# Substitutions in a minibinder against a pyridoxamine 5'-phosphate oxidase family protein

The target is a bacterial pyridoxamine 5'-phosphate oxidase family protein.

Target sequence: MNDDVDKILRENRYATVSTVDSEGKPWAAPVWYVYDDDMNIYWWSPSLSQHSKNIKQNANVYITIFDSKVKEGDGIGLYVRAVAREVNDSELDVAINSYNNSTEIFKLSRDNCTANAPTRLYVAVPSESWLNRGKDEGEFYIDFREEVR

Starting binder sequence: NIDEALLEFLIQFVKKFIDAIKKDKDEDYDEIADQLEELVDKNSTSSDFEEFLKELIDILDEFGDVFDDNKDLKRAFEQLKAFAFSFAN

In silico complex, binder last:
């Protein structure tokens, strides 16, 4: 994993997950995330929330991770195009353990993620990702996106 | 049913957060702890999930800075807030 990508993922806790509804319109929801070494992004959400329903009918998502509390010009954002889905049964124990390491109080079990539970763990598998970069060019500061992996 | 199950999970998480605040024994947290306890108590027997969620979000927004000097409680506070917003969206 790129060192700047790992730093951003390690130093943040919220991601914005942008989804597409049944009419093709964008929707955005904040999630508490964890991640793995392959940059897969995981979160826990109600399966009947609007963003979860959107994912079920269109798995294409766009994920933004950006710390808005840094001073202007110092912020680095991570932008990820991904395919999202529910974590399947064979992946679930590993994903639960990873999620539970992100918290001291709010521990999940399989009962929160399977069968009759109203909630599931989700995973976004990245296809493309970018960092925002900036540089001085004469008297202008130029923003651009650098593709990373 | 589904709303009752979501409410039950959220009440359990709020109770765990209240317990964590009380173990810290910092009187700066007494007011948010009291408001969260009152919210849980009035919803202990029957409840409207959307009203509970609205009231929870209002409490969390009012006390947004209370835990700035306590990283572990701040992390838990932010996670509870993320659950509330995610459950609303």
């Amino acid at each position: 994993m790129n060192d700047d990508v790992d730093k951003i993922l390690r130093e943040n806790r919220y991601a914005t997950v942008s989804t597409v509804d049944s009419e093709g319109k964008p929707w955005a929801a904040p999630v508490w995330y964890v991640y793995d070494d392959d940059m897969n992004i995981y979160w826990w959400s109600p399966s009947l929330s609007q963003h979860s329903k959107n994912i079920k009918q269109n798995a294409n998502v766009y994920i933004t991770i950006f710390d808005s509390k840094v001073k202007e010009g110092d912020g680095i954002g991570l932008y990820v195009r991904a395919v999202a889905r529910e974590v399947n049964d064979s992946e679930l124990d590993v994903a639960i353990n990873s999620y539970n390491n992100s918290t001291e109080i709010f521990k999940l079990s399989r009962d929160n993620c399977t069968a009759n539970a109203p909630t599931r763990l989700y995973v976004a598998v990245p296809s493309e990702s970018w960092l925002n970069r900036g540089k001085d060019e004469g008297e202008f500061y130029i923003d651009f996106r650098e593709e990373v992996r | 049913n589904i709303d009752e199950a979501l409410l039950e999970f959220l009440i359990q998480f709020v109770k765990k957060f209240i317990d964590a605040i009380k173990k810290d024994k910092d009187e700066d947290y007494d007011e948010i702890a009291d408001q969260l306890e009152e919210l849980v108590d009035k919803n202990s027997t029957s409840s409207d999930f959307e009203e509970f969620l609205k009231e929870l979000i209002d409490i969390l927004d009012e006390f947004g800075d209370v835990f700035d000097d306590n990283k572990d409680l701040k992390r838990a506070f932010e996670q509870l807030k993320a659950f509330a917003f995610s459950f609303a969206n």

Every structure and binding outcome described here is a computed prediction rather than a measurement.

1. Looking at Q to L at position 79 with F to K at position 83, the predicted binding verdict is strongly unfavorable. In the starting binder's fourth helix, Q79 hydrogen bonds to target Y99 and T103, and F83 sits among target W44, Y99 and F106. The variant cannot be placed reliably, so its contacts are unknown. Losing hydrogen bonds and putting a charge among aromatic rings are both plausible costs.

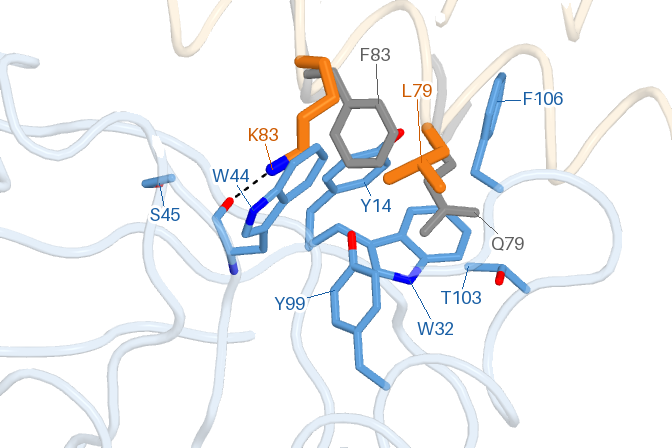
Q to L at position 79 and F to K at position 83, with old side chains gray, new ones orange and target residues, including W44, Y99 and F106, blue. Dashes in these pictures mark polar contacts in a single prediction; the description keeps to bonds found in a majority of the models.

2. The binder is changed by R to Q at position 75 and F to G at position 83, and what follows is weaker predicted binding. Q75 removes a positive charge near target R13 and hydrogen bonds to the target backbone at S102 and E104. Glycine, however, gives up all of F83's aromatic contacts, which probably outweighs that gain. The starting design stays.

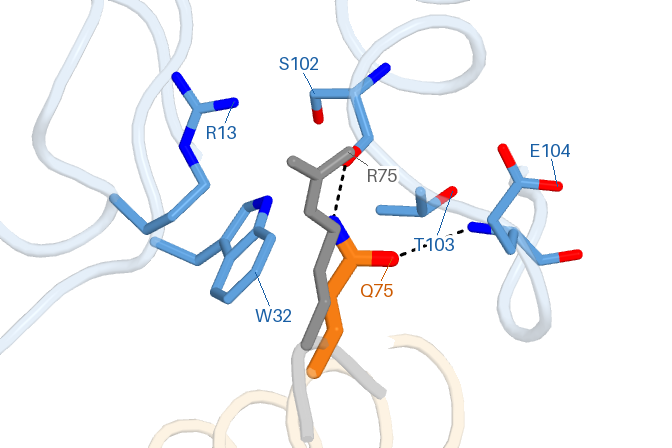
R to Q at position 75, with target R13, W32, S102 and E104.

3. The variant with A to G at position 76 and Q to H at position 79 is predicted to bind more tightly than the start. H79 keeps the hydrogen bond to target Y99 and lays its ring against target W32, Y99 and T103, while G76 largely lets go of target I105. A polar ring may suit this partly aromatic pocket, though neither substitution is isolated. Both carry forward.

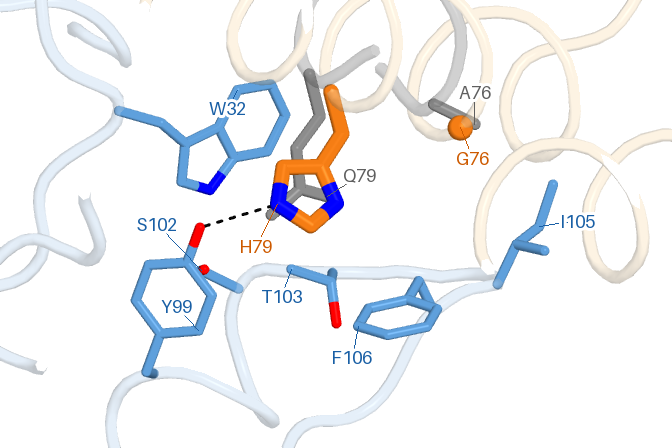
Q to H at position 79 and A to G at position 76, with target W32, Y99, T103 and I105.

4. For F to Q at position 13 with H to Q at position 79, the computed verdict is strongly unfavorable against the best design so far. F13, in the binder's first helix, spans target W44 and F106, whereas Q13 reaches only F106. Q79 hydrogen bonds to target Y99 and T103 as it did originally, so the lost ring at position 13 is a reasonable suspect.

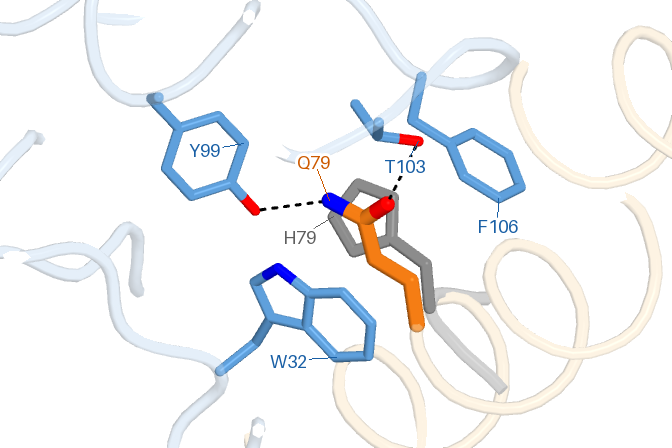
H to Q at position 79, with target W32, Y99, T103 and F106.

5. The binder takes F to K at position 13 and E to L at position 78, and modelled binding is impaired. K13 still touches target W44 and F106, but offers them a flexible, charged chain in place of a ring. L78 trades a side-chain hydrogen bond to target Y14 for nonpolar contact, keeping the backbone bond. Either substitution could be responsible.

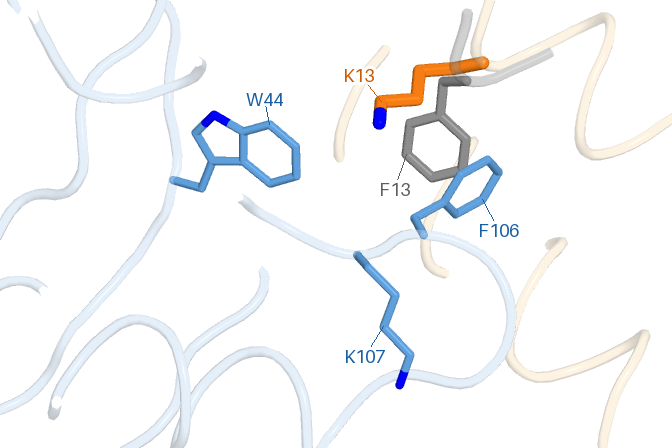
F to K at position 13, with target W44, F106 and K107.

6. With I to Q at position 2 and A to I at position 5, the variant is expected to bind more tightly than the best design so far. At the start of the first helix, Q2 meets target L48 just as isoleucine did. I5 rests on target P118, which alanine only grazed, so better nonpolar coverage of the proline may explain the gain. Both substitutions are kept.

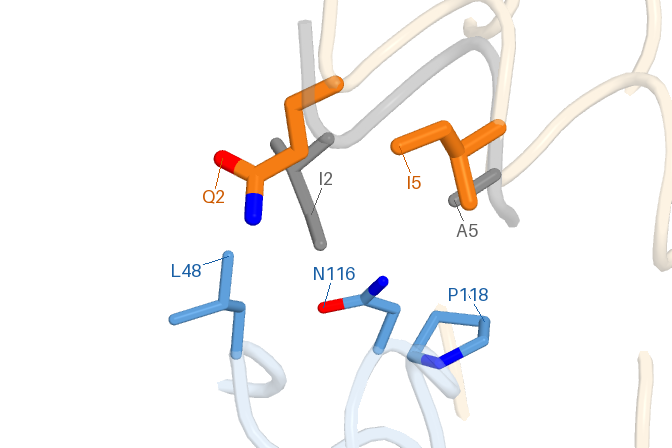
I to Q at position 2 and A to I at position 5, with target L48 and P118.

7. Looking at F to L at both positions 13 and 17, the predicted verdict is strongly unfavorable. L13 retains the contact with target F106, but where F17 leaned on target I105, L17 only brushes I105 and F106. This hydrophobic target loop seems to prefer larger, aromatic partners at one or both positions.

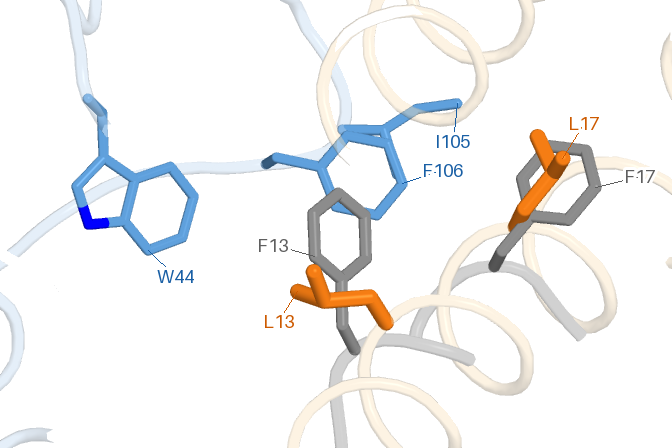
F to L at positions 13 and 17, with target W44, I105 and F106.

8. The binder is changed by H to W at position 79 and F to Y at position 87, and a large predicted impairment follows. W79 keeps the hydrogen bond to target Y99 and reaches target W44, though it no longer lies against Y99. Y87 covers target P46 as phenylalanine did. These modest shifts do not explain so large a loss.

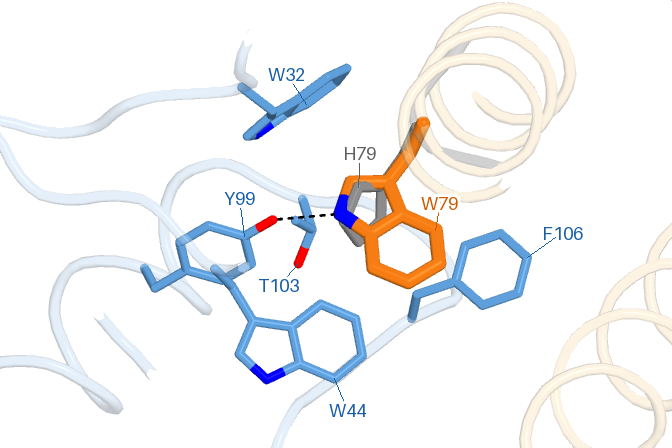
H to W at position 79, with target W32, W44, Y99 and F106.

9. Taken alone, F to W at position 13 is predicted to bind the target more tightly than the best design so far. In that design F13 contacts only target F106, while W13 bridges target F106 and W44. The credit belongs to this substitution, probably because the broader indole spans both aromatic side chains. W13 carries forward.

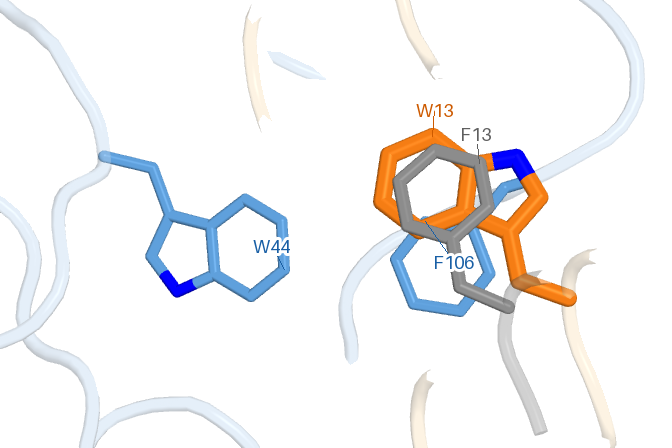
F to W at position 13, with target W44 and F106.

10. For R to N at position 75 with H to Q at position 79, the modelled verdict is unfavorable. N75 removes the like charge near target R13 and adds hydrogen bonds to the target backbone at S102 and E104. Q79 still hydrogen bonds to target Y99 but lacks histidine's close fit against it. Binder I5 and S86 also slip off target P118 and P46, respectively, so the cause is unclear.

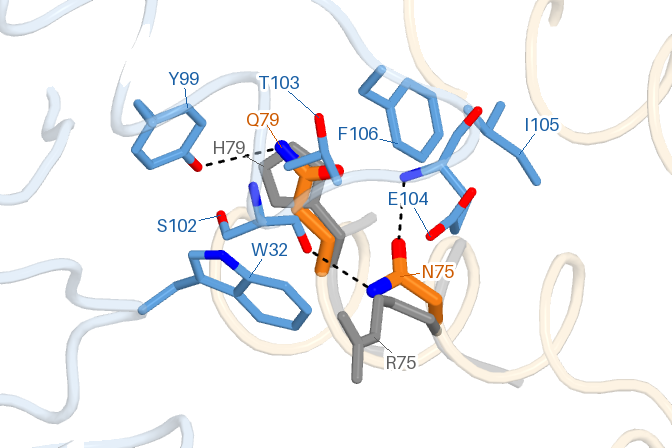
R to N at position 75 and H to Q at position 79, with target W32, Y99, S102 and E104.

11. The binder receives K to P at position 71 and H to Q at position 79, and computed binding falls sharply. Neither residue at position 71 holds a lasting contact with the target, and Q79 again keeps only its hydrogen bond with target Y99 while touching other neighbors. Proline lacks a backbone NH and may disturb the fourth helix, which carries much of the interface.

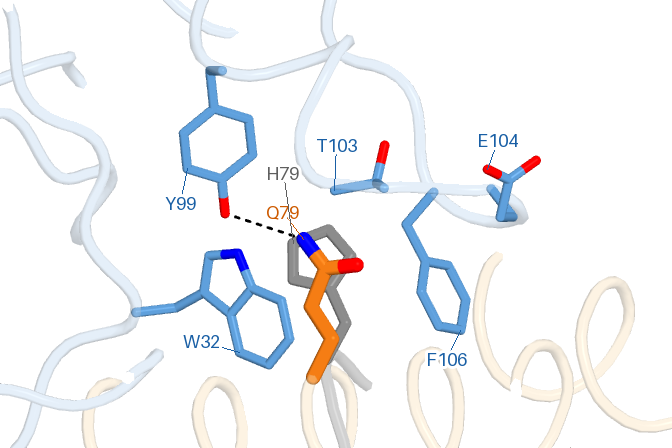
H to Q at position 79, with target W32, Y99, T103 and F106.

12. The variant combining D to K at position 72, R to N at position 75 and F to L at position 83 is expected to bind more tightly than the best design so far. Binder D72 sat near target E104, and binder R75 near target R13, both like-charge pairings. K72 now lies along target E104 and I105, and N75 hydrogen bonds to the target backbone at S102 and E104. L83 keeps target W44 but loses target T119. Relief of repulsion is a plausible explanation, though the effects cannot be separated. All three are kept.

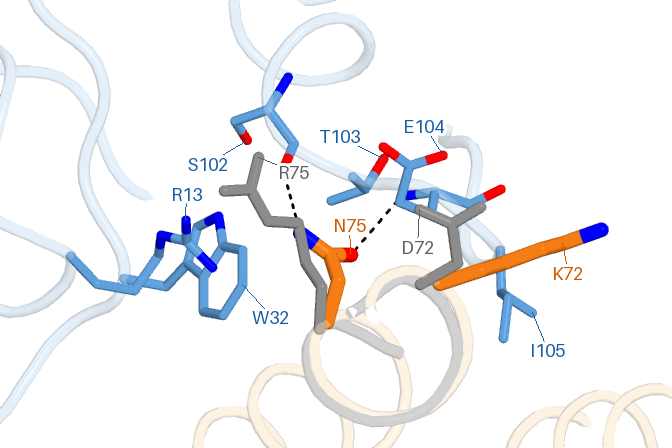
R to N at position 75 and D to K at position 72, with target R13, S102, E104 and I105.

13. Looking at L to F at position 80 with A to G at position 82, the predicted verdict is unfavorable. F80 loses leucine's contact with target F106. G82 makes a backbone hydrogen bond to target Y14, but lacks the methyl group that nestled against target Y14 and W32, and binder E78 loses its side-chain bond to Y14. Glycine may also loosen the helix.

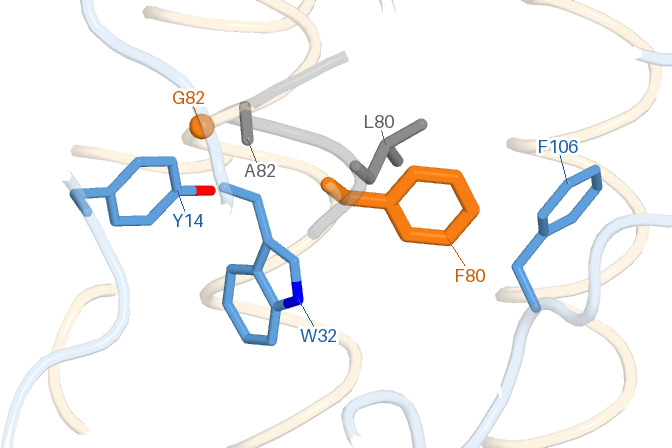
A to G at position 82 and L to F at position 80, with target Y14, W32 and F106.

14. The binder is changed by E to F at position 78, with essentially no net effect on predicted binding. The side-chain hydrogen bond to target Y14 disappears while the backbone one remains. Glutamate therefore looks dispensable, which points toward K13 as the likelier problem in variant 5.

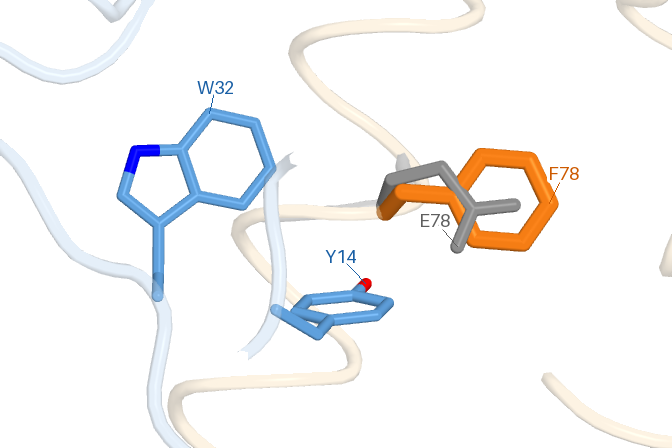
E to F at position 78, with target Y14 and W32.

15. With L to N at position 6 and H to Q at position 79, the variant is predicted to bind about as tightly as the best design so far. N6 mostly withdraws from target P118, but binder I5 makes contact there, perhaps compensating. Q79 keeps the hydrogen bond to target Y99 while losing close contact with target W44 and Y99. The tie cautions against blaming glutamine alone for variants 4, 10 and 11. Neither substitution is kept.

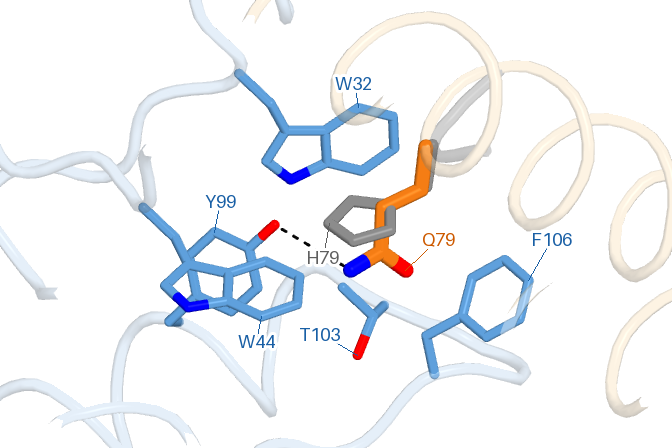
H to Q at position 79, with target W32, W44, Y99 and F106.

16. For L to F at position 73 with F to M at position 87, the computed verdict is unfavorable. Position 73 only skims target I105 either way, and M87 stays on target P46, so the direct contacts explain little. Elsewhere, binder F9, A20 and H79 lose target T119, I105 and W44, respectively, which may reflect a shifted fit.

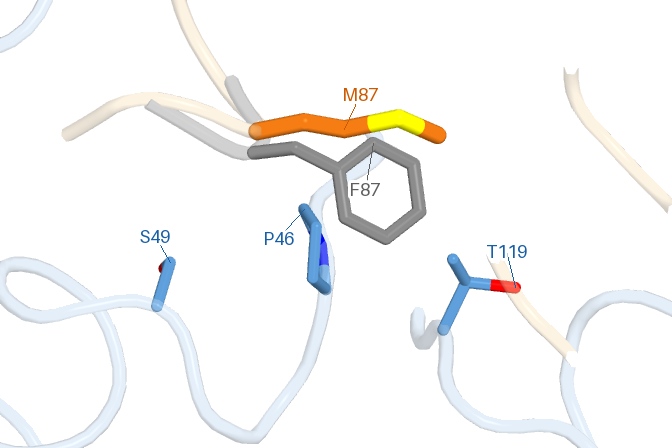
F to M at position 87, with target P46, S49 and T119.

17. The binder takes A to V at position 20 and N to Y at position 75, and modelled binding is severely impaired. V20 touches target I105 as alanine did. Y75 keeps only a contact with target E104, giving up target W32 and T103 and the hydrogen bonds to the loop backbone. Tyrosine is probably too bulky to take the small amide's place.

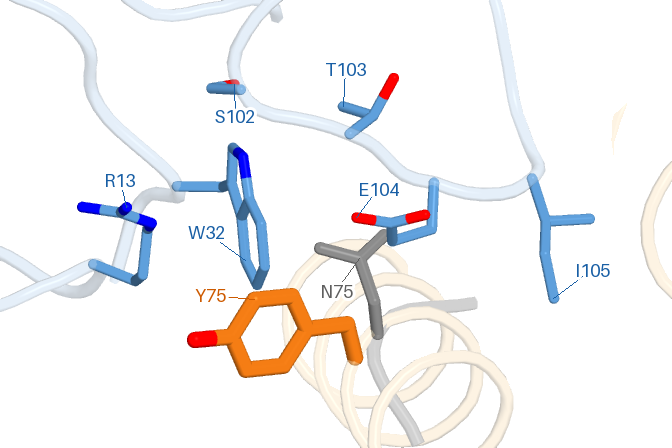
N to Y at position 75, with target W32, S102, T103 and E104.

18. The variant with D to E at position 41, L to F at position 80 and A to G at position 82 is expected to bind less tightly than the best design so far. Position 41, in the second helix, makes no stable target contact before or after. F80 does hold target F106 this time, yet G82 again loses alanine's fit against target Y14 and W32. That loss, shared with variant 13, makes glycine the likelier cause.

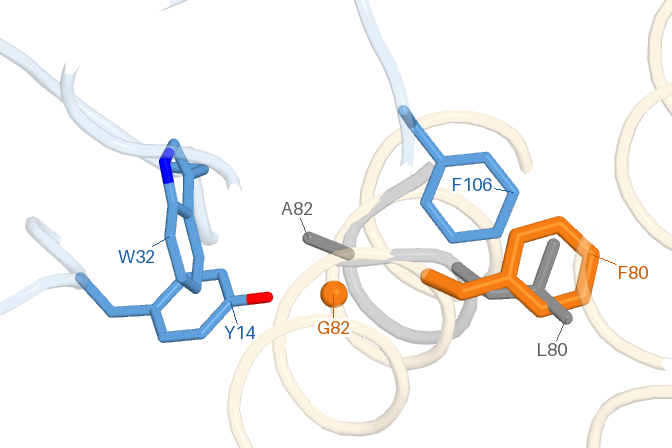
A to G at position 82 and L to F at position 80, with target Y14, W32 and F106.

The best design overall is variant 12, which differs from the start by Q2, I5, W13, K72, N75, G76, H79 and L83. It is predicted to bind far better than the starting binder, and its interface is modelled with confidence.

Final binder sequence: NQDEILLEFLIQWVKKFIDAIKKDKDEDYDEIADQLEELVDKNSTSSDFEEFLKELIDILDEFGDVFDDNKKLKNGFEHLKALAFSFAN

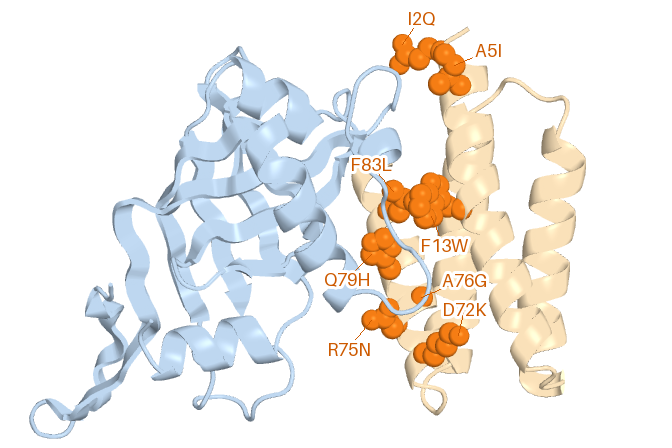
The whole final complex, with the target pale blue, the binder pale orange and side chains that differ from the start as orange spheres.

On the binder's first helix, the predictions favor large hydrophobic side chains. The clearest case is tryptophan at position 13, bridging target W44 and F106. Binder F17 and A20 cover target I105, while binder L6 and F9 cover target P118.

On the fourth helix, they favor a mixture. Lysine at position 72 suits target E104, and a small amide at 75 can bond to the target backbone at S102 and E104. Position 79 appears to want a moderately sized hydrogen-bonding partner for target Y99, with histidine retained and glutamine sometimes tolerated. Nonpolar contacts come from binder L80 on target F106, A82 on target Y14 and W32, L83 on target W44, F85 on target P30 and F87 on target P46. Binder positions 78, 86 and 89 add backbone hydrogen bonds, and the side chain at 78 has some freedom.

The predictions argue against smaller or polar residues at positions 13 and 17, bulky rings at 75 and 79, glycine at 82 or 83, lysine at 83, proline at 71, and like charges facing target R13 and E104. These cautions all come from combined substitutions, so each is less certain than the predicted preference for tryptophan at position 13.